The starting design is a 67-residue minibinder, a small protein built mostly from helices. Two long helices, here called helix 1 and helix 2, are joined by a turn rich in glycine and asparagine, and a loop follows helix 2. Its surface is crowded with glutamate and lysine, with a few greasy and aromatic residues in between. The target is a TIGR03067 domain-containing protein.

Every structure and every binding outcome described here comes from a prediction model; none was measured in a laboratory.

Target sequence: MKALVFITLAVGLVLGADDDESARDLAALQGSWTLVSSEVNGESTSDQPEKLSLVVSNAQYATMKDSRRTLYSLRLEPSTDPRAFELTLKDGPAKGQILKGIYKLEGDRFTVCHGLTPQDDRPVEFSTGAESGHTLIVWRRTKSRP

Starting design: EEEEEKFDELIEELLKFLDEKEKKLEKDGNGNEKEKKKIKKIRRLLYEARFFKYPPDEIEKELKKIV

A model of the two together, with the target as the first chain:
């Protein structure tokens, strides 16, 4: 048993180093997040205070506002710089649409920059410009609630 | 829940309508830059509204600024 585990781990290290870091970031992302700020096409979006939130549960990325929920599948690719991620819409008439983005996780702060349409290119930096089609969002971890 | 599905359905239908209108403007050629710019702004608003879950009143208010 233990020798087999060692061989499995050794092969895994050669083939799946990105998988380990992806799992680590995914684990760190688990939980609830509150919107701190958002920007679209270089302009701050209208203040939508205390309404939009994010829950990450396993590989599910759920944005919530009041009782309205949108579910995405989250895929991380931390081997790139900036670290890449994708959101794939799971439900509704737009199911399967992919938003391409980059992320960074700094303690209780989760910053993403991604396109709003499937045709938008993945951003290369954490900023938005006029007519970029990108949004920049800063999330902060929410304390546990019942 | 049914209302969330209807909202997403409406957004997708409007996006399809804008795509068709844009195709017609491209076929018509010159002189439609103002209308093309409006279509681009409305498309952006619809994608924004879907992602950020804008209420219908907010969408209507923002649309009035474009048209």
């Amino acid at each position: 048993m233990k020798a087999l585990v060692f061989i499995t781990l050794a092969v895994g290290l050669v083939l799946g180093a990105d998988d380990d870091e992806s799992a680590r970031d995914l684990a760190a992302l688990q939980g609830s997040w509150t919107l701190v700020s958002s920007e679209v096409n270089g302009e701050s979006t209208s203040d939508q205070p205390e309404k939009l939130s994010l829950v990450v549960s396993n590989a599910q990325y759920a944005t919530m506002k009041d009782s309205r929920r949108t579910l995405y599948s989250l895929r991380l690719e931390p081997s790139t710089d900036p670290r890449a991620f994708e959101l794939t819409l799971k439900d509704g008439p737009a199911k399967g649409q992919i938003l391409k983005g980059i992320y960074k996780l700094e303690g209780d702060r989760f910053t993403v920059c991604h396109g709003l349409t499937p045709q938008d290119d993945r951003p290369v930096e954490f900023s938005t410009g006029a007519e970029s089609g990108h949004t920049l969002i800063v999330w902060r971890r929410t304390k546990s609630r019942p | 829940e049914e209302e969330e599905e209807k909202f997403d359905e409406l957004i997708e239908e409007l996006l399809k309508f804008l795509d068709e209108k844009e195709k017609k403007l491209e076929k018509d050629g010159n002189g439609n830059e103002k209308e093309k710019k409006k279509i681009k702004k409305i498309r952006r608003l619809l994608y924004e509204a879907r992602f950020f879950k804008y209420p219908p009143d907010e969408i209507e208010k923002e649309l009035k600024k474009i048209v």

How does the starting design sit on the target? The model gives no placement it trusts, so no contact can be relied on at the outset. Each mutant below is compared with the best design so far, which at first is this one.

### Trial 1: F52W + K53N

What happens when Phe52, at the end of helix 2, becomes tryptophan while Lys53, the first loop residue, becomes asparagine?

Prediction: the F52W + K53N mutant ranks worse, and the starting design is kept. Neither version has a trustworthy placement, so contacts cannot explain the drop. Nor can it be assigned to the larger ring at 52 or the loss of positive charge at 53, since the two arrive together.

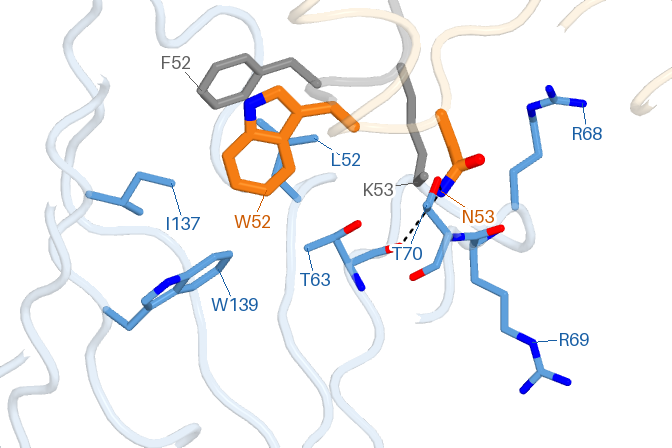
F52W and K53N, with the old side chains in gray, the new ones in orange and the target's residues, including Leu52, Arg68, Thr70 and Ile137, in blue. Throughout, dashed lines are the polar contacts of just the one model drawn; the description keeps to bonds found in a majority of the models.

### Trial 2: K27A

Lys27 lies near the end of helix 1. Does trimming it to alanine matter?

Prediction: computed binding stays about level, and the starting design remains the reference. This substitution removes a long, charged side chain, but without a reliable placement there is no contact to show what Lys27 was doing, if anything.

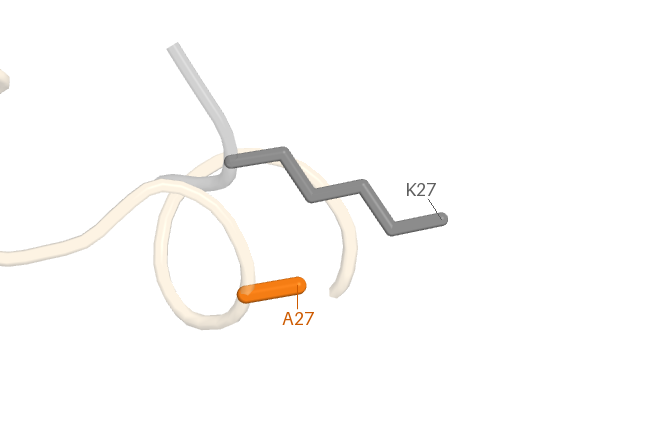
K27A, with no target residue close enough to be drawn.

### Trial 3: R44T

Arg44 sits midway along helix 2. Can the short, uncharged threonine replace it?

Prediction: the R44T mutant ranks about the same and is not carried forward. The interface is still unresolved in both versions, so this says little about what an arginine here could do in a settled complex.

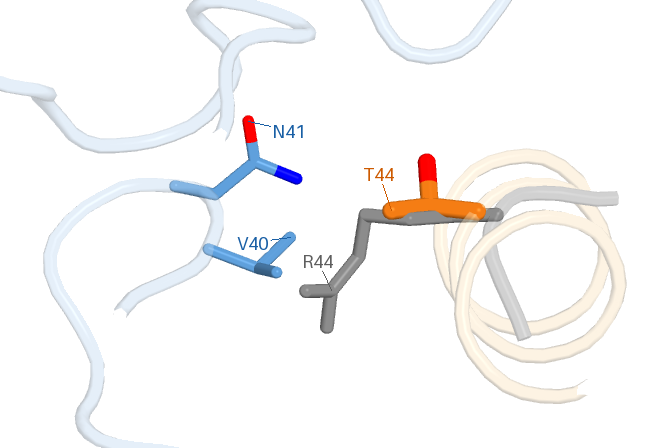
R44T, drawn with the target's Val40 and Asn41.

### Trial 4: R50I

Arg50 is near the end of helix 2. What if this charged residue becomes isoleucine?

Prediction: computed binding goes up by a large margin, and R50I joins the best design so far. A placement can now be read. Ile50 packs against the target's Pro93, and its backbone hydrogen-bonds to Thr70. A likely reason is that a greasy side chain suits the nonpolar proline better than a charged one, though the old arginine has no reliable contacts for comparison.

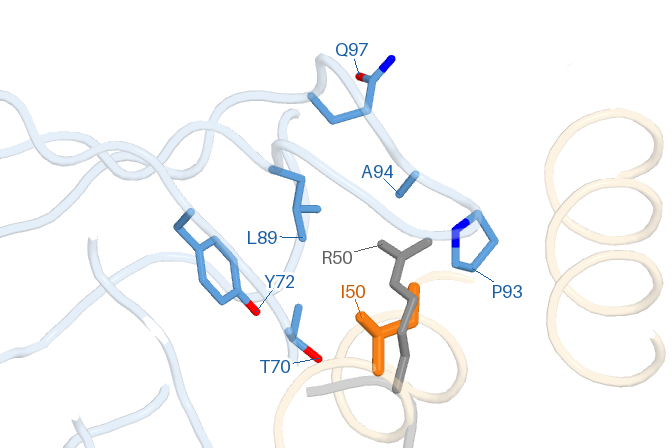
R50I, drawn with target residues including Thr70, Leu89, Pro93 and Ala94.

### Trial 5: K41R

Lys41 is on helix 2. Does arginine, which keeps the positive charge, do the same job?

Prediction: the K41R mutant ranks level with the best design so far, which stays unchanged. Lys41 forms a salt bridge with the target's Glu131, while Arg41 holds no steady contact. Elsewhere, the binder's Lys53 now packs on Thr63. The lost salt bridge probably contributes little to the predicted binding.

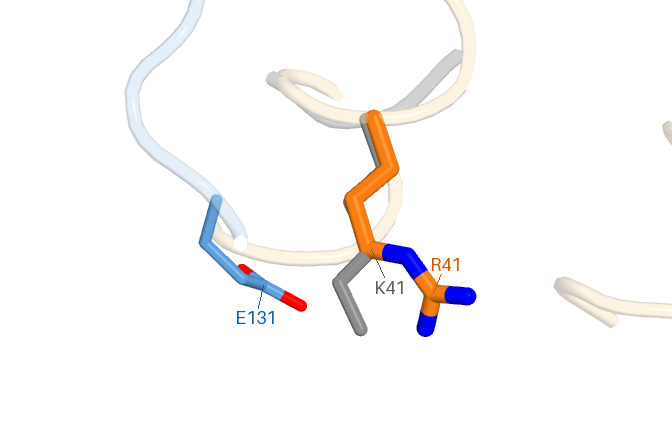
K41R, drawn with the target's Glu131.

### Trial 6: Y47F

Tyr47 is on helix 2. Does it need its hydroxyl group, or will phenylalanine serve?

Prediction: there is no real change in rank, and tyrosine is kept. Both rings pack on the same target residues: Leu89, Ala94, Gln97, Leu99, Leu116, Thr117 and Pro118. The binder's Arg43 does lose its packing on Gln119. The shared contacts suggest that the aromatic ring matters here more than the hydroxyl.

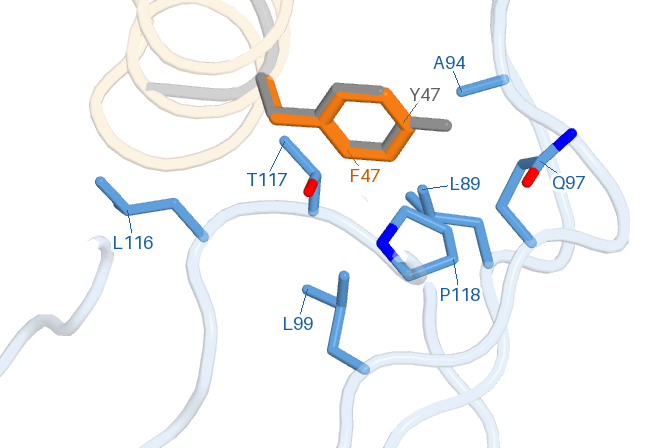
Y47F, drawn with target residues including Leu89, Leu99, Leu116 and Pro118.

### Trial 7: F52Q + Y54Q

Two aromatic residues, Phe52 at the end of helix 2 and Tyr54 in the loop, both become glutamine. Can polar side chains stand in?

Prediction: the double mutant ranks far worse and is dropped. Phe52 had packed on the target's Ser38, Val40 and Leu52; Gln52 makes only slight contact with Lys65. Tyr54's light touches on Thr45 and Arg68 disappear. The whole pose shifts, and Tyr47 loses Leu89, Gln97 and Leu99. Swapping greasy surface for polar groups probably hurts, but this pair cannot show which position costs more.

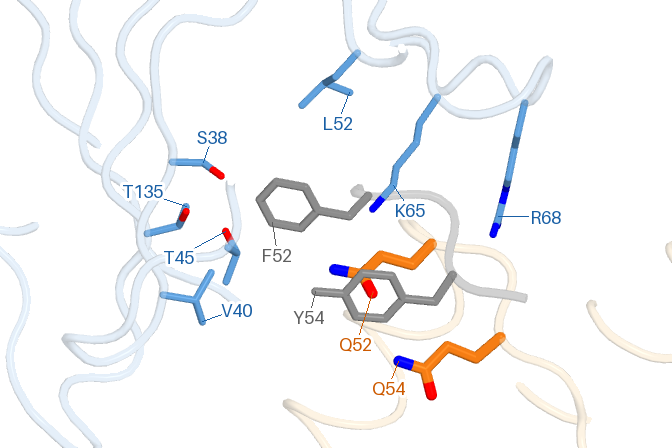
F52Q and Y54Q, drawn with target residues including Val40, Thr45, Leu52 and Lys65.

### Trial 8: K41L

Back at position 41 on helix 2, what if the lysine becomes leucine, with no charge at all?

Prediction: computed binding holds about steady, and Lys41 stays. Its salt bridge with the target's Glu131 is gone, and Leu41 finds no steady contact to replace it. As with arginine at this position, the result suggests that the salt bridge adds little in the model.

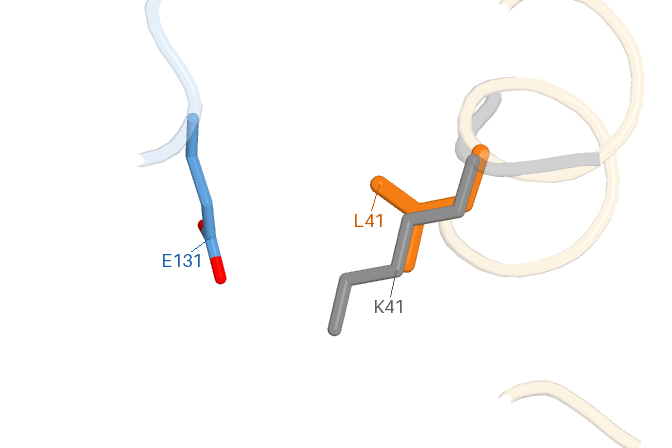
K41L, drawn with the target's Glu131.

### Trial 9: F7L

Phe7 is in the first half of helix 1. Does its ring matter, or is leucine enough?

Prediction: the F7L mutant ranks about equal to the best design so far, which is retained. Neither residue has a steady contact with the target, which fits the flat result. The one recorded gain is elsewhere, where the binder's Lys53 packs on Thr63.

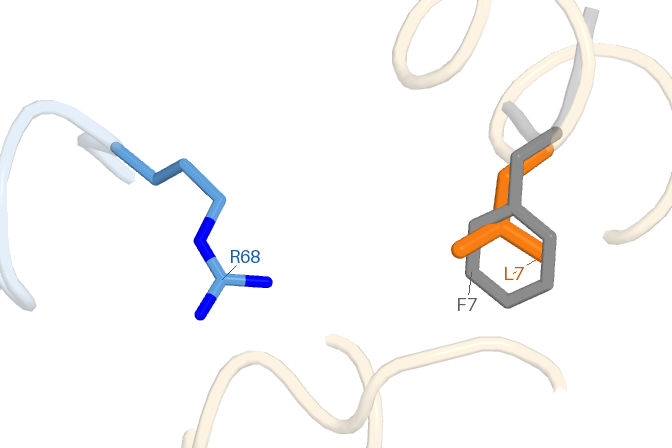
F7L, drawn with the target's Arg68.

### Trial 10: Y54S

Tyr54 is in the loop after helix 2. What does replacing it with the small, polar serine do on its own?

Prediction: the mutant ranks worse, so tyrosine remains. Tyr54 only brushes the target's Thr45 and Arg68, and Ser54 reaches neither steadily. Its neighbor Lys53 also loses a hydrogen bond to Thr63 and its packing on Met64. One inference is that the bulky ring helps hold this loop in place, so that its loss is felt next door.

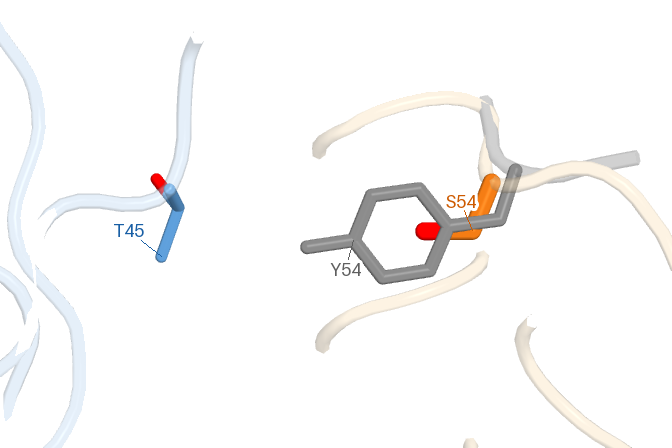
Y54S, drawn with the target's Thr45.

### Trial 11: I11M + Y47I

Ile11 on helix 1 becomes methionine while Tyr47 on helix 2 becomes isoleucine. Do other greasy side chains work as well?

Prediction: computed binding falls sharply, and the pair is rejected. The mutant has no trustworthy placement. Before the change, Ile11 packed on the target's Pro93, and Tyr47 covered a broad patch from Leu89 to Pro118. Isoleucine has no ring with which to cover that patch, a plausible cause, but the methionine could share the blame.

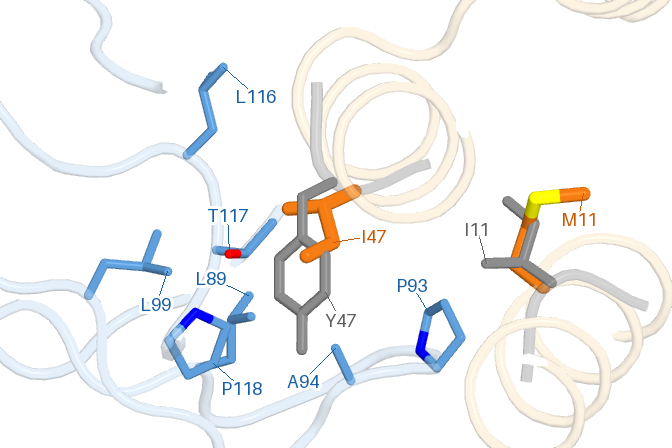
I11M and Y47I, with the mutant laid onto the earlier design's pose and target residues including Leu89, Pro93, Leu99 and Leu116 drawn.

### Trial 12: E4D + F51L

Glu4, near the start of helix 1, becomes the shorter aspartate, and Phe51 on helix 2 becomes leucine. How does the pair fare?

Prediction: the double mutant ranks better, and both substitutions are carried forward. Asp4 loses Glu4's packing and salt bridge with the target's Arg68. Phe51 had packed on Thr63, Tyr72 and Ile137; Leu51 packs on His114 and Thr135 instead. Phe52 gains Ile137, while Tyr47 loses Leu89 and Ile50 loses its backbone hydrogen bond to Thr70. Perhaps the smaller Leu51 makes room for Phe52, but the gain belongs to the pair.

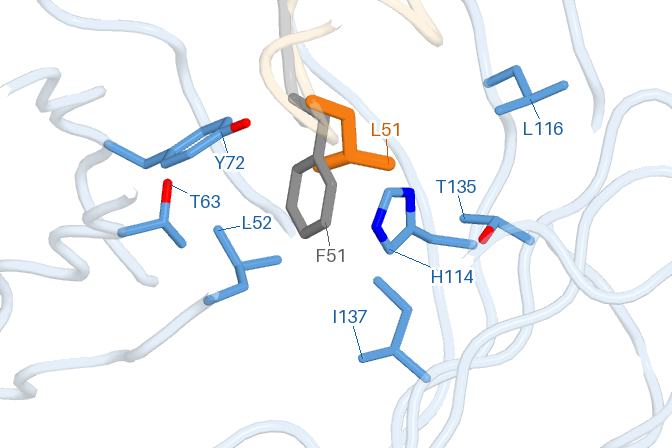
F51L, from the E4D + F51L mutant, drawn with target residues including Tyr72, His114, Thr135 and Ile137.

### Trial 13: F52G

What if Phe52, at the end of helix 2, loses its side chain altogether and becomes glycine?

Prediction: the mutant ranks lower, and phenylalanine is kept. Its packing on the target's Ser38, Val40, Leu52 and Ile137 vanishes, leaving a backbone hydrogen bond from Gly52 to Lys65. Gains by Arg43, Glu48 and Leu51 do not make up for it, and Lys53 loses contacts with Thr63 and Met64. The simplest inference is that the greasy ring itself is missed.

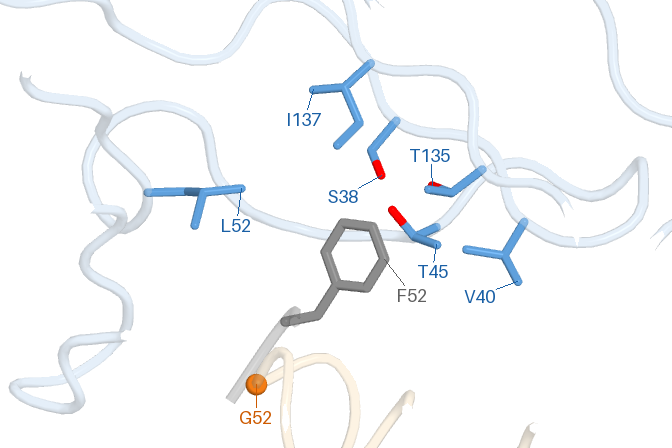
F52G, drawn with target residues including Ser38, Val40, Leu52 and Ile137.

### Trial 14: K53I

Lys53 opens the loop after helix 2. Would the greasy isoleucine do better there?

Prediction: computed binding goes down, and Lys53 stays. The lysine packs along Leu52, Met64, Lys65, Arg68 and Arg69 of the target and hydrogen-bonds to Thr63 and Thr70. Ile53 packs on Val40 and makes a backbone hydrogen bond to Lys65, while Phe52 loses Ser38 and Val40. Isoleucine's side chain cannot form hydrogen bonds, which probably accounts for part of the drop.

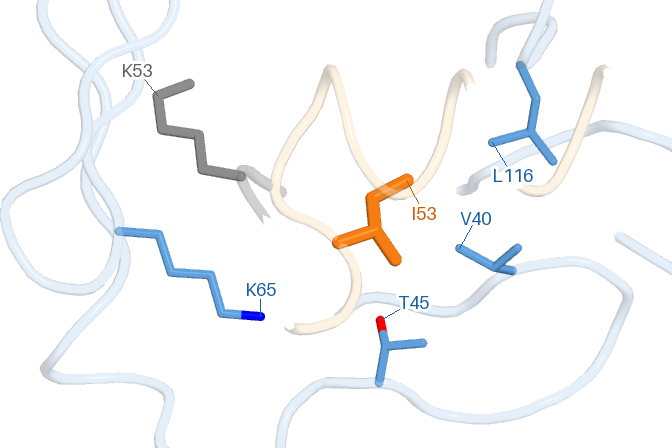
K53I, with the old binder laid onto the new pose and the target's Val40, Thr45, Lys65 and Leu116 drawn.

### Trial 15: I50L

Ile50 on helix 2 becomes leucine, a side chain of the same size but different shape. Is the difference felt?

Prediction: the mutant ranks about the same, and isoleucine is retained. Both residues pack on the target's Pro93. Lys37 gains a salt bridge with Glu131 as Tyr47 loses Gln97, with no clear net effect. It seems that either greasy shape can cover the proline.

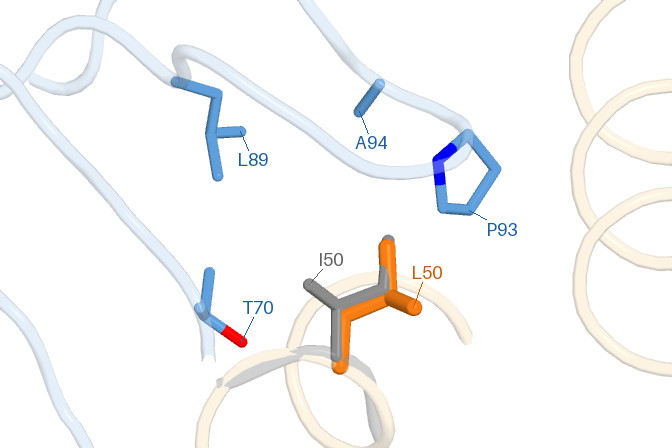
I50L, drawn with the target's Thr70, Leu89, Pro93 and Ala94.

### Trial 16: E48V

Glu48 is on helix 2, next to Tyr47. What happens when this acidic residue becomes valine?

Prediction: the E48V mutant ranks better and becomes the best design so far. Glu48 had packed on the target's Val40; Val48 packs on Leu116. Ile50 regains its backbone hydrogen bond to Thr70, and Leu51 reaches Tyr72, although Lys53 loses its hydrogen bond to Thr63. A nonpolar side chain probably suits greasy Leu116 better than a charged one.

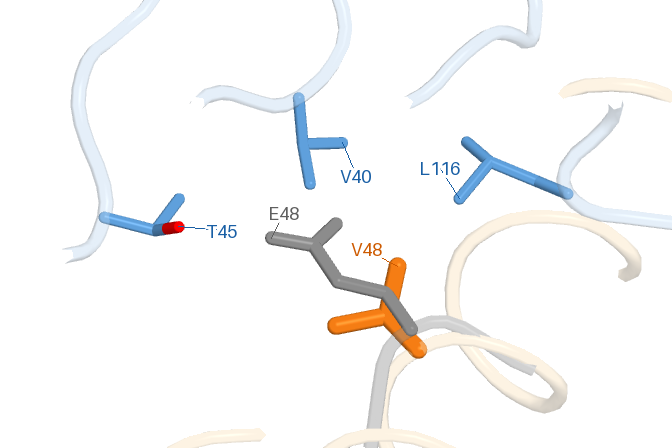
E48V, drawn with the target's Val40, Thr45 and Leu116.

### Trial 17: D19I + I50V

Asp19 on helix 1 becomes isoleucine, and Ile50 on helix 2 becomes the slightly smaller valine. Is the pair tolerated?

Prediction: the double mutant ranks far worse and is discarded, with no reliable placement left. Asp19 had no steady target contact, whereas Ile50 packed on Pro93 and hydrogen-bonded through its backbone to Thr70. Valine's shorter reach may weaken that packing, but the new greasy residue at 19 could equally be at fault.

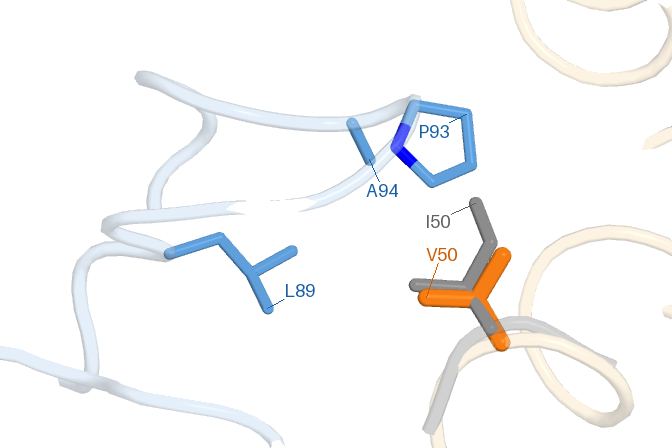
I50V, from the D19I + I50V mutant, drawn with the target's Leu89, Pro93 and Ala94.

### Trial 18: F52N

Position 52 again: can asparagine, small and polar, take the place of phenylalanine?

Prediction: computed binding drops steeply, and Phe52 stays. Asn52 keeps the backbone hydrogen bond to the target's Lys65 but loses the packing on Val40, Leu52 and Ile137. Ile50's backbone bond to Thr70 goes too. Since the bond at Lys65 survives, the lost greasy packing is the likelier cause.

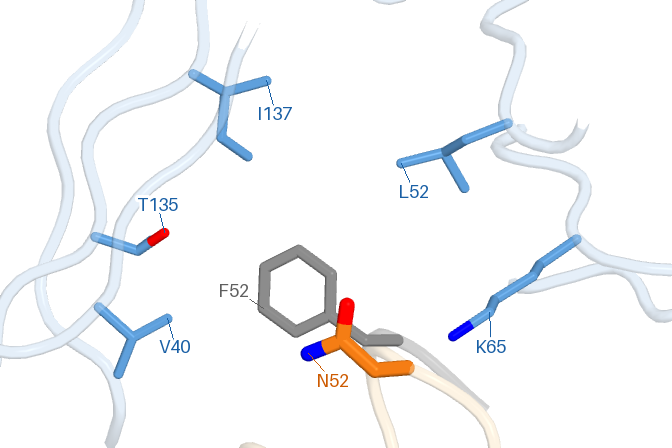
F52N, drawn with target residues including Val40, Leu52, Lys65 and Ile137.

### Trial 19: E12A

Glu12 is on helix 1. Does it need its acidic side chain?

Prediction: the E12A mutant ranks about level, so the best design so far is unchanged. Glutamate and alanine both pack on the target's Pro93, and the only other loss is Lys41's packing on Glu131. The charge at position 12 appears to add little.

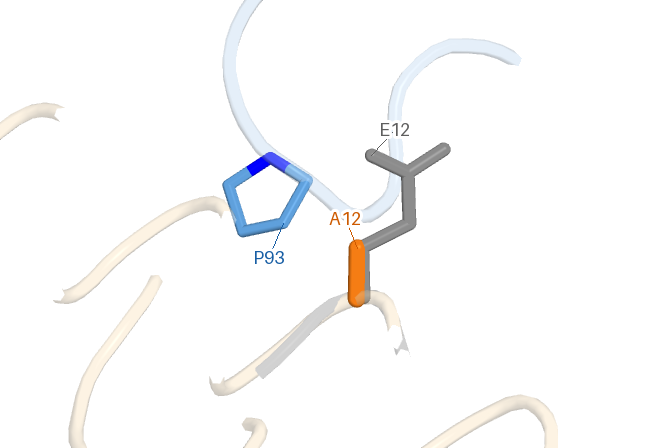
E12A, drawn with the target's Pro93.

### The best design overall

The best design carries R50I, E4D, F51L and E48V, and it ranks far better than the start, with a confident predicted interface.

Final design: EEEDEKFDELIEELLKFLDEKEKKLEKDGNGNEKEKKKIKKIRRLLYVAILFKYPPDEIEKELKKIV

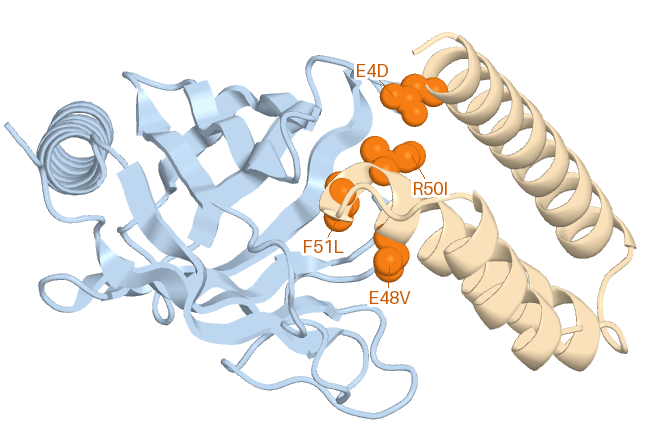
The whole final complex, with the target in pale blue, the binder in pale orange and the side chains that differ from the start as orange spheres.

### What this target wants from a binder

The predictions favor a largely greasy face on helix 2, supported by helix 1 and finished by the first loop residues.

Position 52 has the clearest lesson: keep phenylalanine, which packs on the target's Val40, Leu52 and Ile137. Glycine and asparagine both rank lower there. Glutamine and tryptophan also fared badly, but each was tested alongside a second substitution.

Position 50 wants a greasy side chain against Pro93. Isoleucine and leucine rank alike, and arginine is far worse. Valine remains unsettled because it was tested only with D19I. Position 48 favors valine over glutamate, beside Leu116.

At position 47, an aromatic ring covers Ala94, Leu99, Leu116, Thr117 and Pro118. Tyrosine and phenylalanine are equivalent; isoleucine is doubtful, having been tried only with I11M. Leucine at 51 comes recommended only as a partner of aspartate at 4.

In the loop, lysine at 53 is favored over isoleucine, and tyrosine at 54 over serine. Lysine's neighbors include the basic Lys65 and Arg68, so its value probably lies in packing and hydrogen bonding rather than in charge attraction.

Acidic Asp120 and Glu131 attract the binder's basic residues: Arg44 pairs with Asp120, and Lys37 and Lys41 with Glu131. Such pairs look secondary, since Lys41 can be replaced without a change in rank. Arg44 was tested only before a pose existed, so its worth is open. Positions 7, 12 and 27 also tolerated the one substitution each received.

Above all, the predictions advise against placing charge at 50 or losing the ring at 52.